Designing a minibinder against a bacterial fasciclin-repeat protein

The target is an uncharacterized bacterial surface protein containing fasciclin (FAS1) repeats, and the sequence shown may be just one domain of it.

Target sequence: MKKIILASVLTVAATFSAQAKDIVDTAVDAGNFTTLATALKAAGLVETLKGKGPFTVFAPTDEAFAKIPKADLDALLADKAKLTKVLTYHVVPGKVMAANVKAGKVKTVEGASINVTTKGGVMVDNAKVTATDIKADNGVIHVIDTVIMPK

The site is largely helical and mixes hydrophobic, polar and charged side chains. Facing it is a 92-residue binder with three helices.

Starting binder: MSELEKELLKAFKKIAADFIKKFEKLEKEKNNSISDFLELLQELNKEFRKEIKNFEEKYKDDPDEVKEIVEKMRKSIRTLILEFIAMIIDLR

Folding the sequences together gives this model.
Amino acid sequence: MKKIILASVLTVAATFSAQAKDIVDTAVDAGNFTTLATALKAAGLVETLKGKGPFTVFAPTDEAFAKIPKADLDALLADKAKLTKVLTYHVVPGKVMAANVKAGKVKTVEGASINVTTKGGVMVDNAKVTATDIKADNGVIHVIDTVIMPK
Amino acid sequence: MSELEKELLKAFKKIAADFIKKFEKLEKEKNNSISDFLELLQELNKEFRKEIKNFEEKYKDDPDEVKEIVEKMRKSIRTLILEFIAMIIDLR
């Protein structure tokens, strides 16, 4: 365990990269999507979101996940089928920039639609969009303040 | 490796070492949960961001070199965070 971690710390600085940053890399680099990144790994969705895309991800912050009671969050993270549904409900196929967001239903990768409203600020279901247009090479991230749940 | 880069790497290694001790202590506790490990990981991210901010302020007169060093370090941090995430999932 320690040997692999220490080797990673010591060796990664050796590689210069103009390397593309996908949605997952971008979220991890931001530092406030740790729970989202862990959830994606638990659901087996990391490789999917490293794919070609394009993807639009409505990314809940760590603070957004903290609104979920700890026991409920632990239960969600342990239930791969439910977790996959919740996470794919946050993903919309295509690259939807904030300027192109319209009020109405938007179909997610989960299959159900989120409801977008624009009066008094942008909402997706019950979540407020607090930052927009965080670009990744395979898509775009919009930050939300609440985890949204498919019906 | 430049002296500035060595300085930041030394701070990074200290932060990582301290975190590893906390992670191992939590791993040995019988009542730990994934949320407990996530709180530690969030703390690690906060410490890395704080150290980078301090470094950028300390050497603000060398912005191009600082930017290059910080970009390399962010890649190291990303790799480390993803490895800890994988270990947290393996504990389930």
């Amino acid at each position: 365990m320690k040997k692999i971690i220490l080797a990673s710390v010591l060796t990664v600085a050796a590689t210069f990269s103009a390397q593309a940053k996908d949605i997952v890399d971008t979220a991890v680099d931001a530092g406030n999507f740790t729970t989202l990144a862990t959830a994606l790994k638990a659901a087996g969705l990391v490789e999917t979101l490293k794919g070609k895309g394009p993807f639009t991800v409505f990314a809940p912050t760590d603070e957004a996940f903290a609104k979920i009671p700890k026991a409920d969050l632990d239960a969600l993270l342990a239930d791969k089928a439910k977790l996959t549904k919740v996470l794919t409900y946050h993903v919309v196929p295509g690259k939807v920039m904030a300027a192109n967001v319209k009020a109405g239903k938007v179909k997610t990768v989960e299959g159900a639609s989120i409801n977008v409203t624009t009066k008094g600020g942008v909402m997706v279901d019950n979540a407020k969009v607090t930052a927009t247009d965080i670009k990744a090479d395979n898509g775009v991230i919009h930050v939300i303040d609440t985890v949204i749940m498919p019906k | 490796m430049s002296e500035l880069e060595k300085e930041l790497l030394k701070a990074f290694k200290k932060i990582a070492a301290d975190f590893i001790k906390k992670f191992e202590k939590l791993e040995k506790e019988k009542n730990n949960s994934i949320s407990d490990f996530l709180e530690l990981l969030q703390e690690l991210n906060k410490e890395f961001r704080k150290e980078i901010k301090n470094f950028e302020e300390k050497y603000k007169d060398d912005p191009d070199e600082v930017k290059e060093i910080v970009e390399k370090m962010r890649k190291s941090i990303r790799t480390l965070i993803l490895e800890f995430i994988a270990m947290i999932i393996d504990l389930r």

Every structure and outcome here is computed, and none is measured. Each trial makes replacements in the binder and is compared with the parent sequence, meaning the best design so far.

1. What happens with I34V in helix 2 and F84L in helix 3? The design ranks lower. Binder residue 34 still rests against target L77, and residue 84 against target I5, so the contacts offer no clear explanation. Both side chains are smaller and may fill their spaces less well, but their effects cannot be separated.

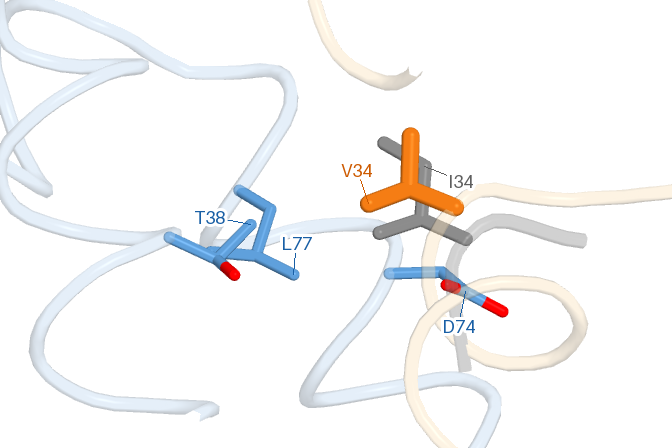
I34V near target T38, D74 and L77, with the old side chain in gray, the new one in orange and target residues in blue. Each close-up shows one of several predicted models, with close polar atoms joined by dashes; the description keeps to bonds found in a majority of the models.

2. How does F84L fare alongside F23I in helix 1? The pair is predicted to impair binding. Binder F23 only grazes target M1, isoleucine grazes M1 and I5, and L84 keeps its contact with target I5. F84L appears in both setbacks, hinting that the aromatic ring is useful, though this replacement is not tested alone.

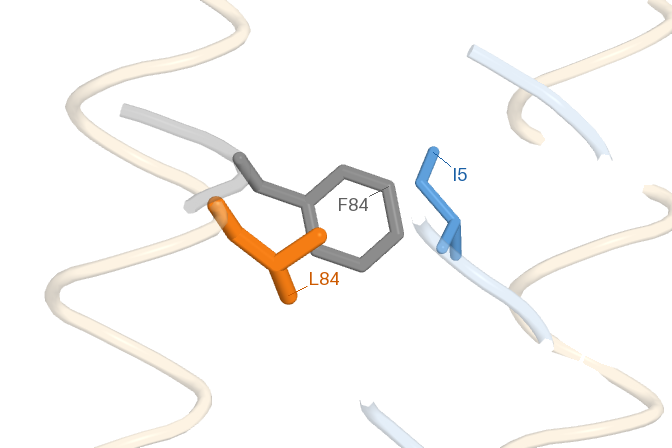
F84L beside target I5.

3. What follows from K13R in helix 1 and S35Y in helix 2? The modelled interaction gets much weaker. Binder K13 lies against target L10, which arginine hardly reaches. Y35 still touches target K70 but loses both of serine's hydrogen bonds to target D74, including one from the binder backbone. Binder S33 also loses its bond to D74, D36 its salt bridge with K70, and E24 its contact with target K2. The bulky ring may unsettle this polar cluster, although K13R could contribute to the outcome.

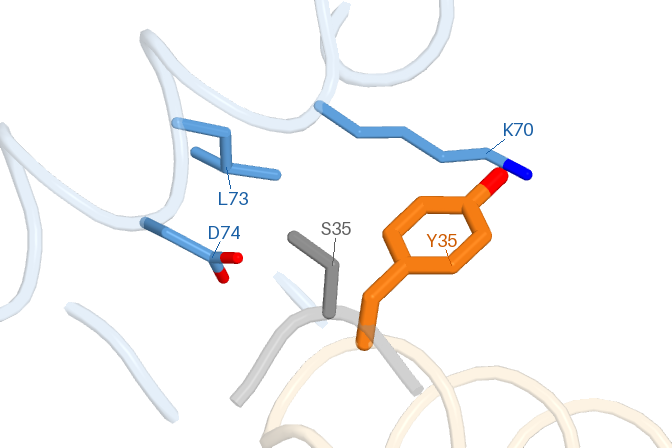
S35Y with target K70, L73 and D74.

4. What does L82Y do in helix 3? It is predicted to improve binding, and this design becomes the parent sequence. Leucine contacts only target V28, whereas tyrosine covers V24 and V28 and hydrogen-bonds to both the backbone and side chain of target D25. A ring tipped with a hydroxyl seems well suited to valines bordered by an aspartate. Elsewhere, binder I34 slips off target L77, and binder R78 is no longer near the like charge of target K21.

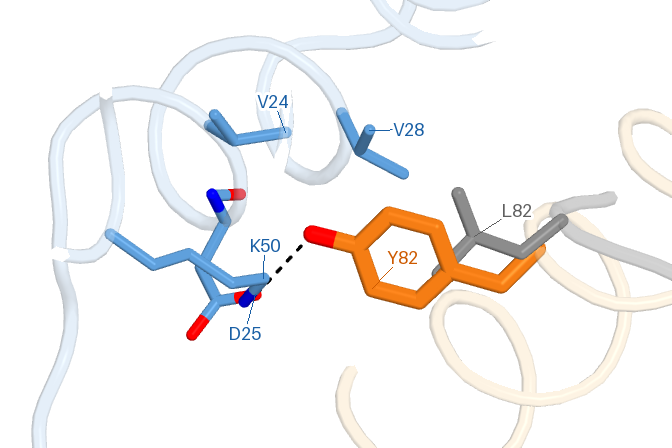
L82Y with target V24, D25, V28 and K50.

5. How does the design respond to E83A in helix 3? Its rank is essentially unchanged. Alanine gives up the glutamate's hydrogen bond to target S8 and makes no lasting contact, while binder I34 returns to target L77. The S8 bond appears dispensable.

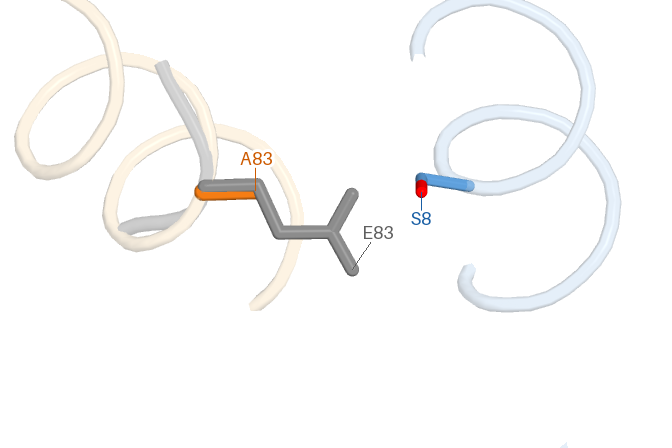
E83A near target S8.

6. What is the effect of T79M, also in helix 3? Predicted binding stays about the same. Threonine has no consistent partner, while the longer methionine reaches target F16. Binder R78 also comes near target K21 again, and that repulsion might offset a modest hydrophobic gain.

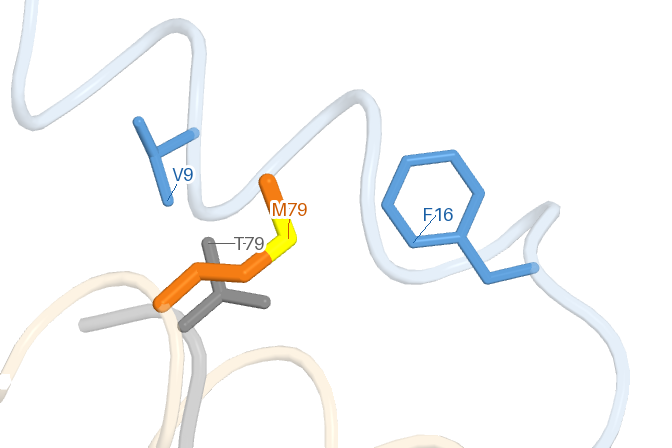
T79M with target V9 and F16.

7. What happens when E24Y in helix 1 accompanies S35Y? The design ranks lower. Binder residue 24 trades a glancing contact with target M1 for one with I5. Y35 lies against target K70 and L73 and hydrogen-bonds to the backbone of I68, but serine's bonds to D74 vanish, as does the salt bridge from binder D36 to K70. The same losses occur in trial 3, casting suspicion on S35Y without isolating it.

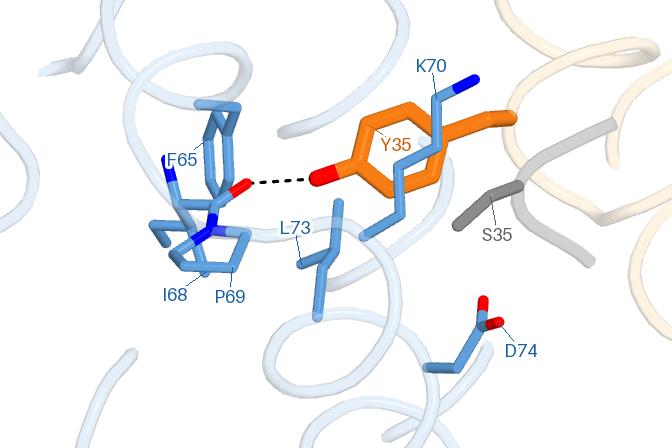
S35Y among target I68, K70, L73 and D74.

8. What does Y82H do in helix 3? The modelled interaction becomes far weaker. Histidine only brushes target V24, D25 and V28, and the hydrogen bonds to D25 disappear. Being shorter and more polar than tyrosine, it probably neither covers the valines well nor reaches the aspartate properly. Leucine at least keeps a firm contact with V28.

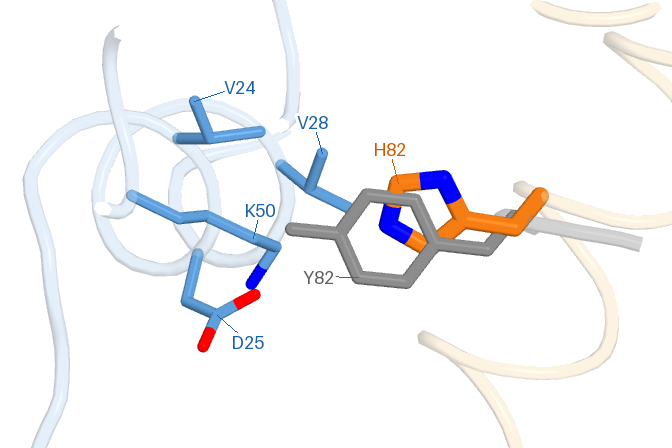
Y82H with target V24, D25, V28 and K50.

9. How does A86N in helix 3 compare with the parent sequence? The two rank about level. Alanine makes no regular contact, whereas asparagine hydrogen-bonds to target K41, and binder I34 regains target L77. A bond to a flexible lysine may add little because water can satisfy both partners.

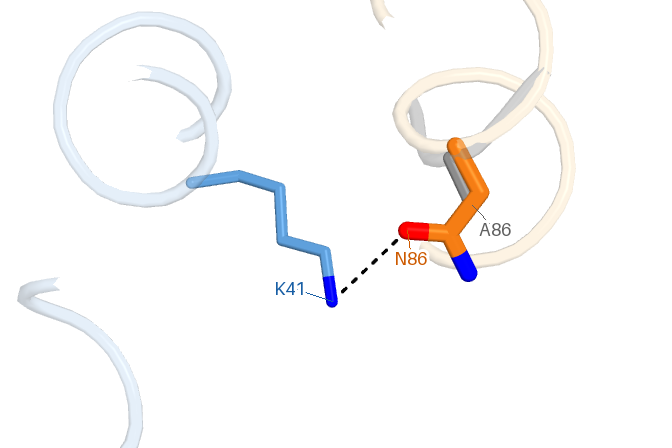
A86N beside target K41.

10. What comes of reversing a helix 3 charge with E83K? The modelled interaction holds steady. The hydrogen bond to target S8 is lost, and lysine just skims target V12. With glutamate, alanine and lysine ranking alike, binder position 83 seems to demand no particular charge.

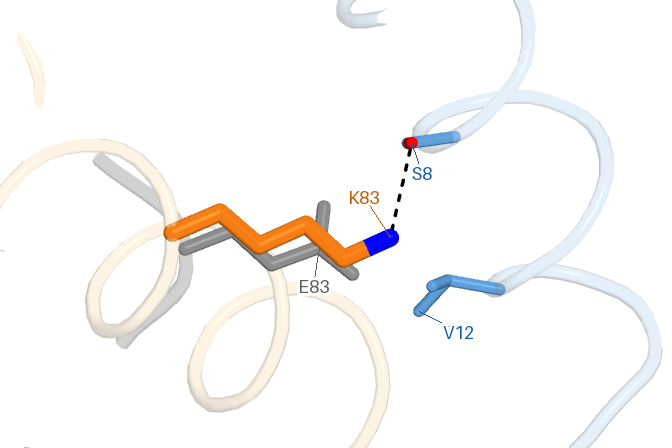
E83K with target S8 and V12.

11. How does F23M in helix 1 fare? It leaves the ranking much as it is. In the parent sequence, F23 now rests on target M1, which methionine touches only lightly. Binder I34 regains target L77, and binder Y82 adds a hydrogen bond to target K50. Either the M1 contact matters little or these gains balance its weakening.

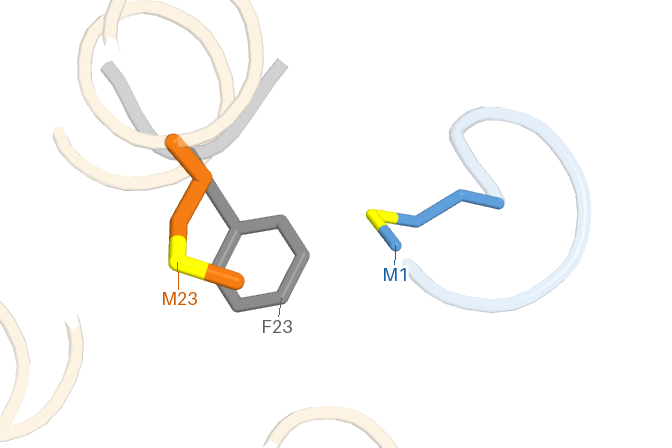
F23M near target M1.

12. What results from L38I in helix 2 together with S76R in helix 3? The design ranks higher and becomes the parent sequence, carrying both replacements forward with Y82. Binder I38 sits against target T35 and T38, as leucine does. Binder S76 contacts target V12 and F16, while arginine only grazes V12. Elsewhere, binder Q42 gains a hydrogen bond to target D62, and Y82 one to target K50. A subtle shift in fit may be responsible, but the K50 bond also appears in trial 11 without benefit, and neither replacement can be credited alone.

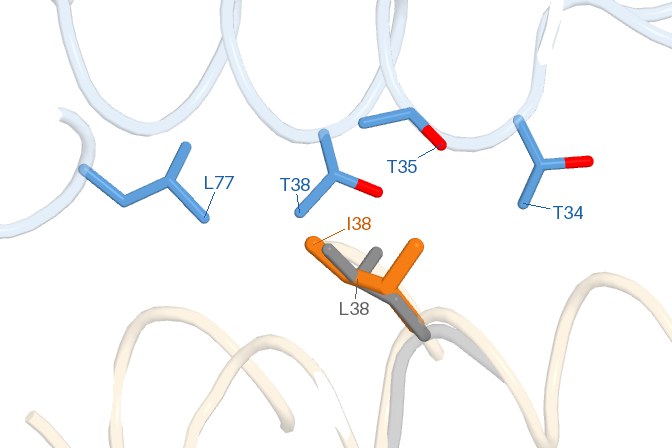
L38I with target T34, T35, T38 and L77.

13. What does F48L do in helix 2? Predicted binding is virtually unaffected. Neither side chain keeps a contact with the target, although binder F84 picks up one with target K2. This position seems to accept a smaller hydrophobic residue.

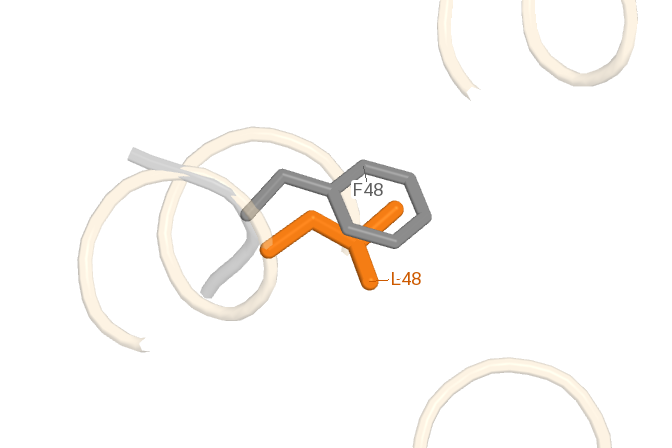
F48L, with no target residue close enough to be drawn.

14. What happens with K72I and R78Y, both in helix 3? They are predicted to impair binding severely. Binder residue 72 has no lasting target contact in either form. Y78 still lies against target D25 and V28, but a neutral ring cannot reproduce arginine's salt bridges with D25 and D29. Binder Y82 also loses its bond to the D25 backbone. The missing positive charge is the likeliest cause, though an effect of K72I cannot be excluded.

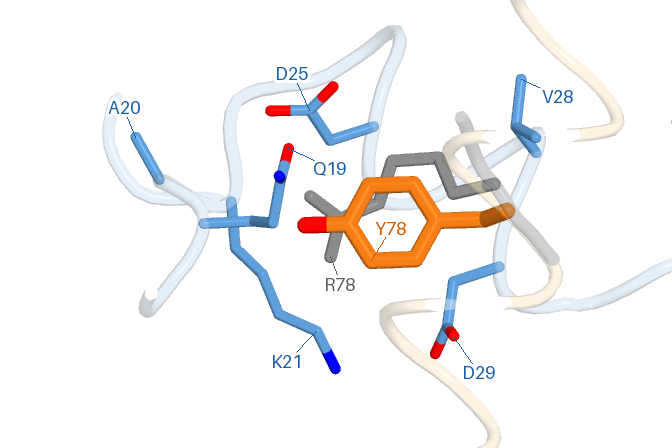
R78Y with target K21, D25, V28 and D29.

15. How does the design take S35T in helix 2? It ranks about the same. Threonine preserves the contact with target K70 and both hydrogen bonds to target D74. Set beside the tyrosine trials, this suggests that a hydroxyl serves here when it sits on a short side chain.

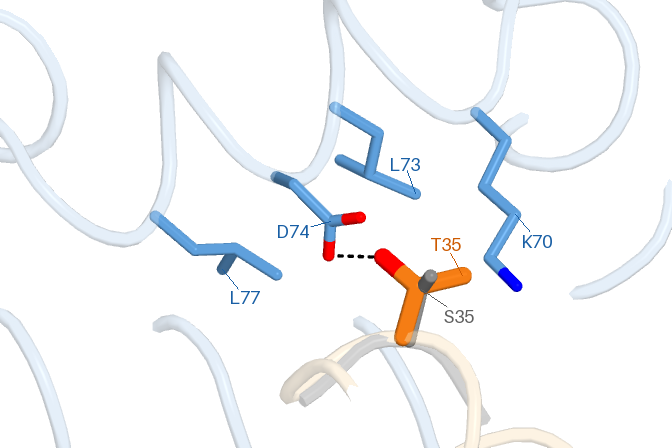
S35T with target K70, L73, D74 and L77.

16. What is the effect of R76K in helix 3? The modelled interaction is neither appreciably stronger nor weaker. Arginine brushes target V12, and lysine brushes target A13. Nothing specific to arginine seems necessary, although both residues are long and positive, so the role of charge remains open.

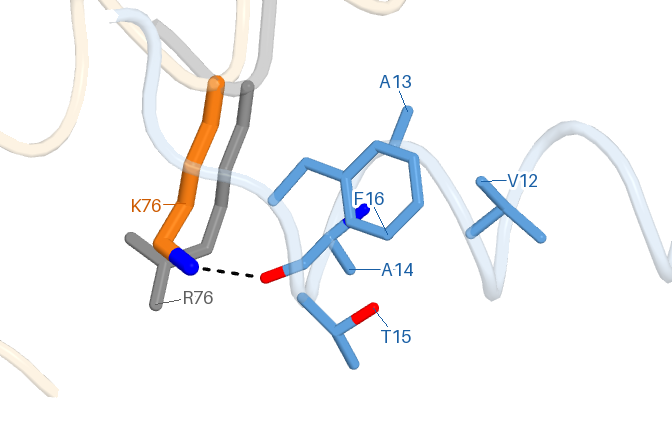
R76K near target V12 and A13.

The best design overall comes from trial 12 and carries L38I, S76R and L82Y. It ranks far higher than the starting binder, and its interface is predicted with confidence.

Final binder: MSELEKELLKAFKKIAADFIKKFEKLEKEKNNSISDFIELLQELNKEFRKEIKNFEEKYKDDPDEVKEIVEKMRKRIRTLIYEFIAMIIDLR

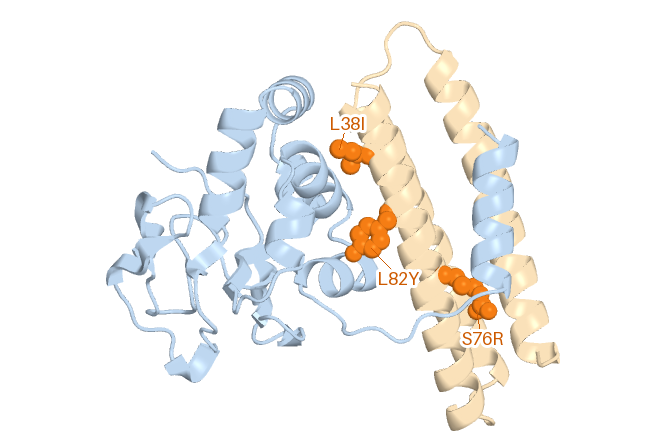
The whole final complex, with the target in pale blue, the binder in pale orange and side chains that differ from the start as orange spheres.

What, then, does this target want from a binder? On helix 3, the predictions favor tyrosine at position 82, covering target V24 and V28 while hydrogen-bonding to D25. Leucine does less well there, and histidine is best avoided. They also appear to favor a positive side chain at 78, where arginine pairs with target D25 and D29.

On helix 2, the predictions favor serine or threonine at 35, bonding to target D74 while binder D36 and E39 pair with target K70. Both designs with tyrosine at 35 rank lower. Isoleucine at 38, against target T35 and T38, is favored in combination with arginine or lysine at 76. Keeping binder I34 and F84 is prudent, since designs that shrink them rank lower.

Other contacts persist without being tested directly. Binder Q42 and N45 hydrogen-bond to target T35 and T34, respectively, and the hydrophobic I81, I85 and I89 cover target V28 and the stretch from A37 to A42. The replacements tried singly at binder positions 23, 48, 79, 83 and 86 make little predicted difference, even when they add a contact. Above all, the predictions favor keeping the polar bonds around target D25, D29, K70 and D74, with close hydrophobic packing beside them.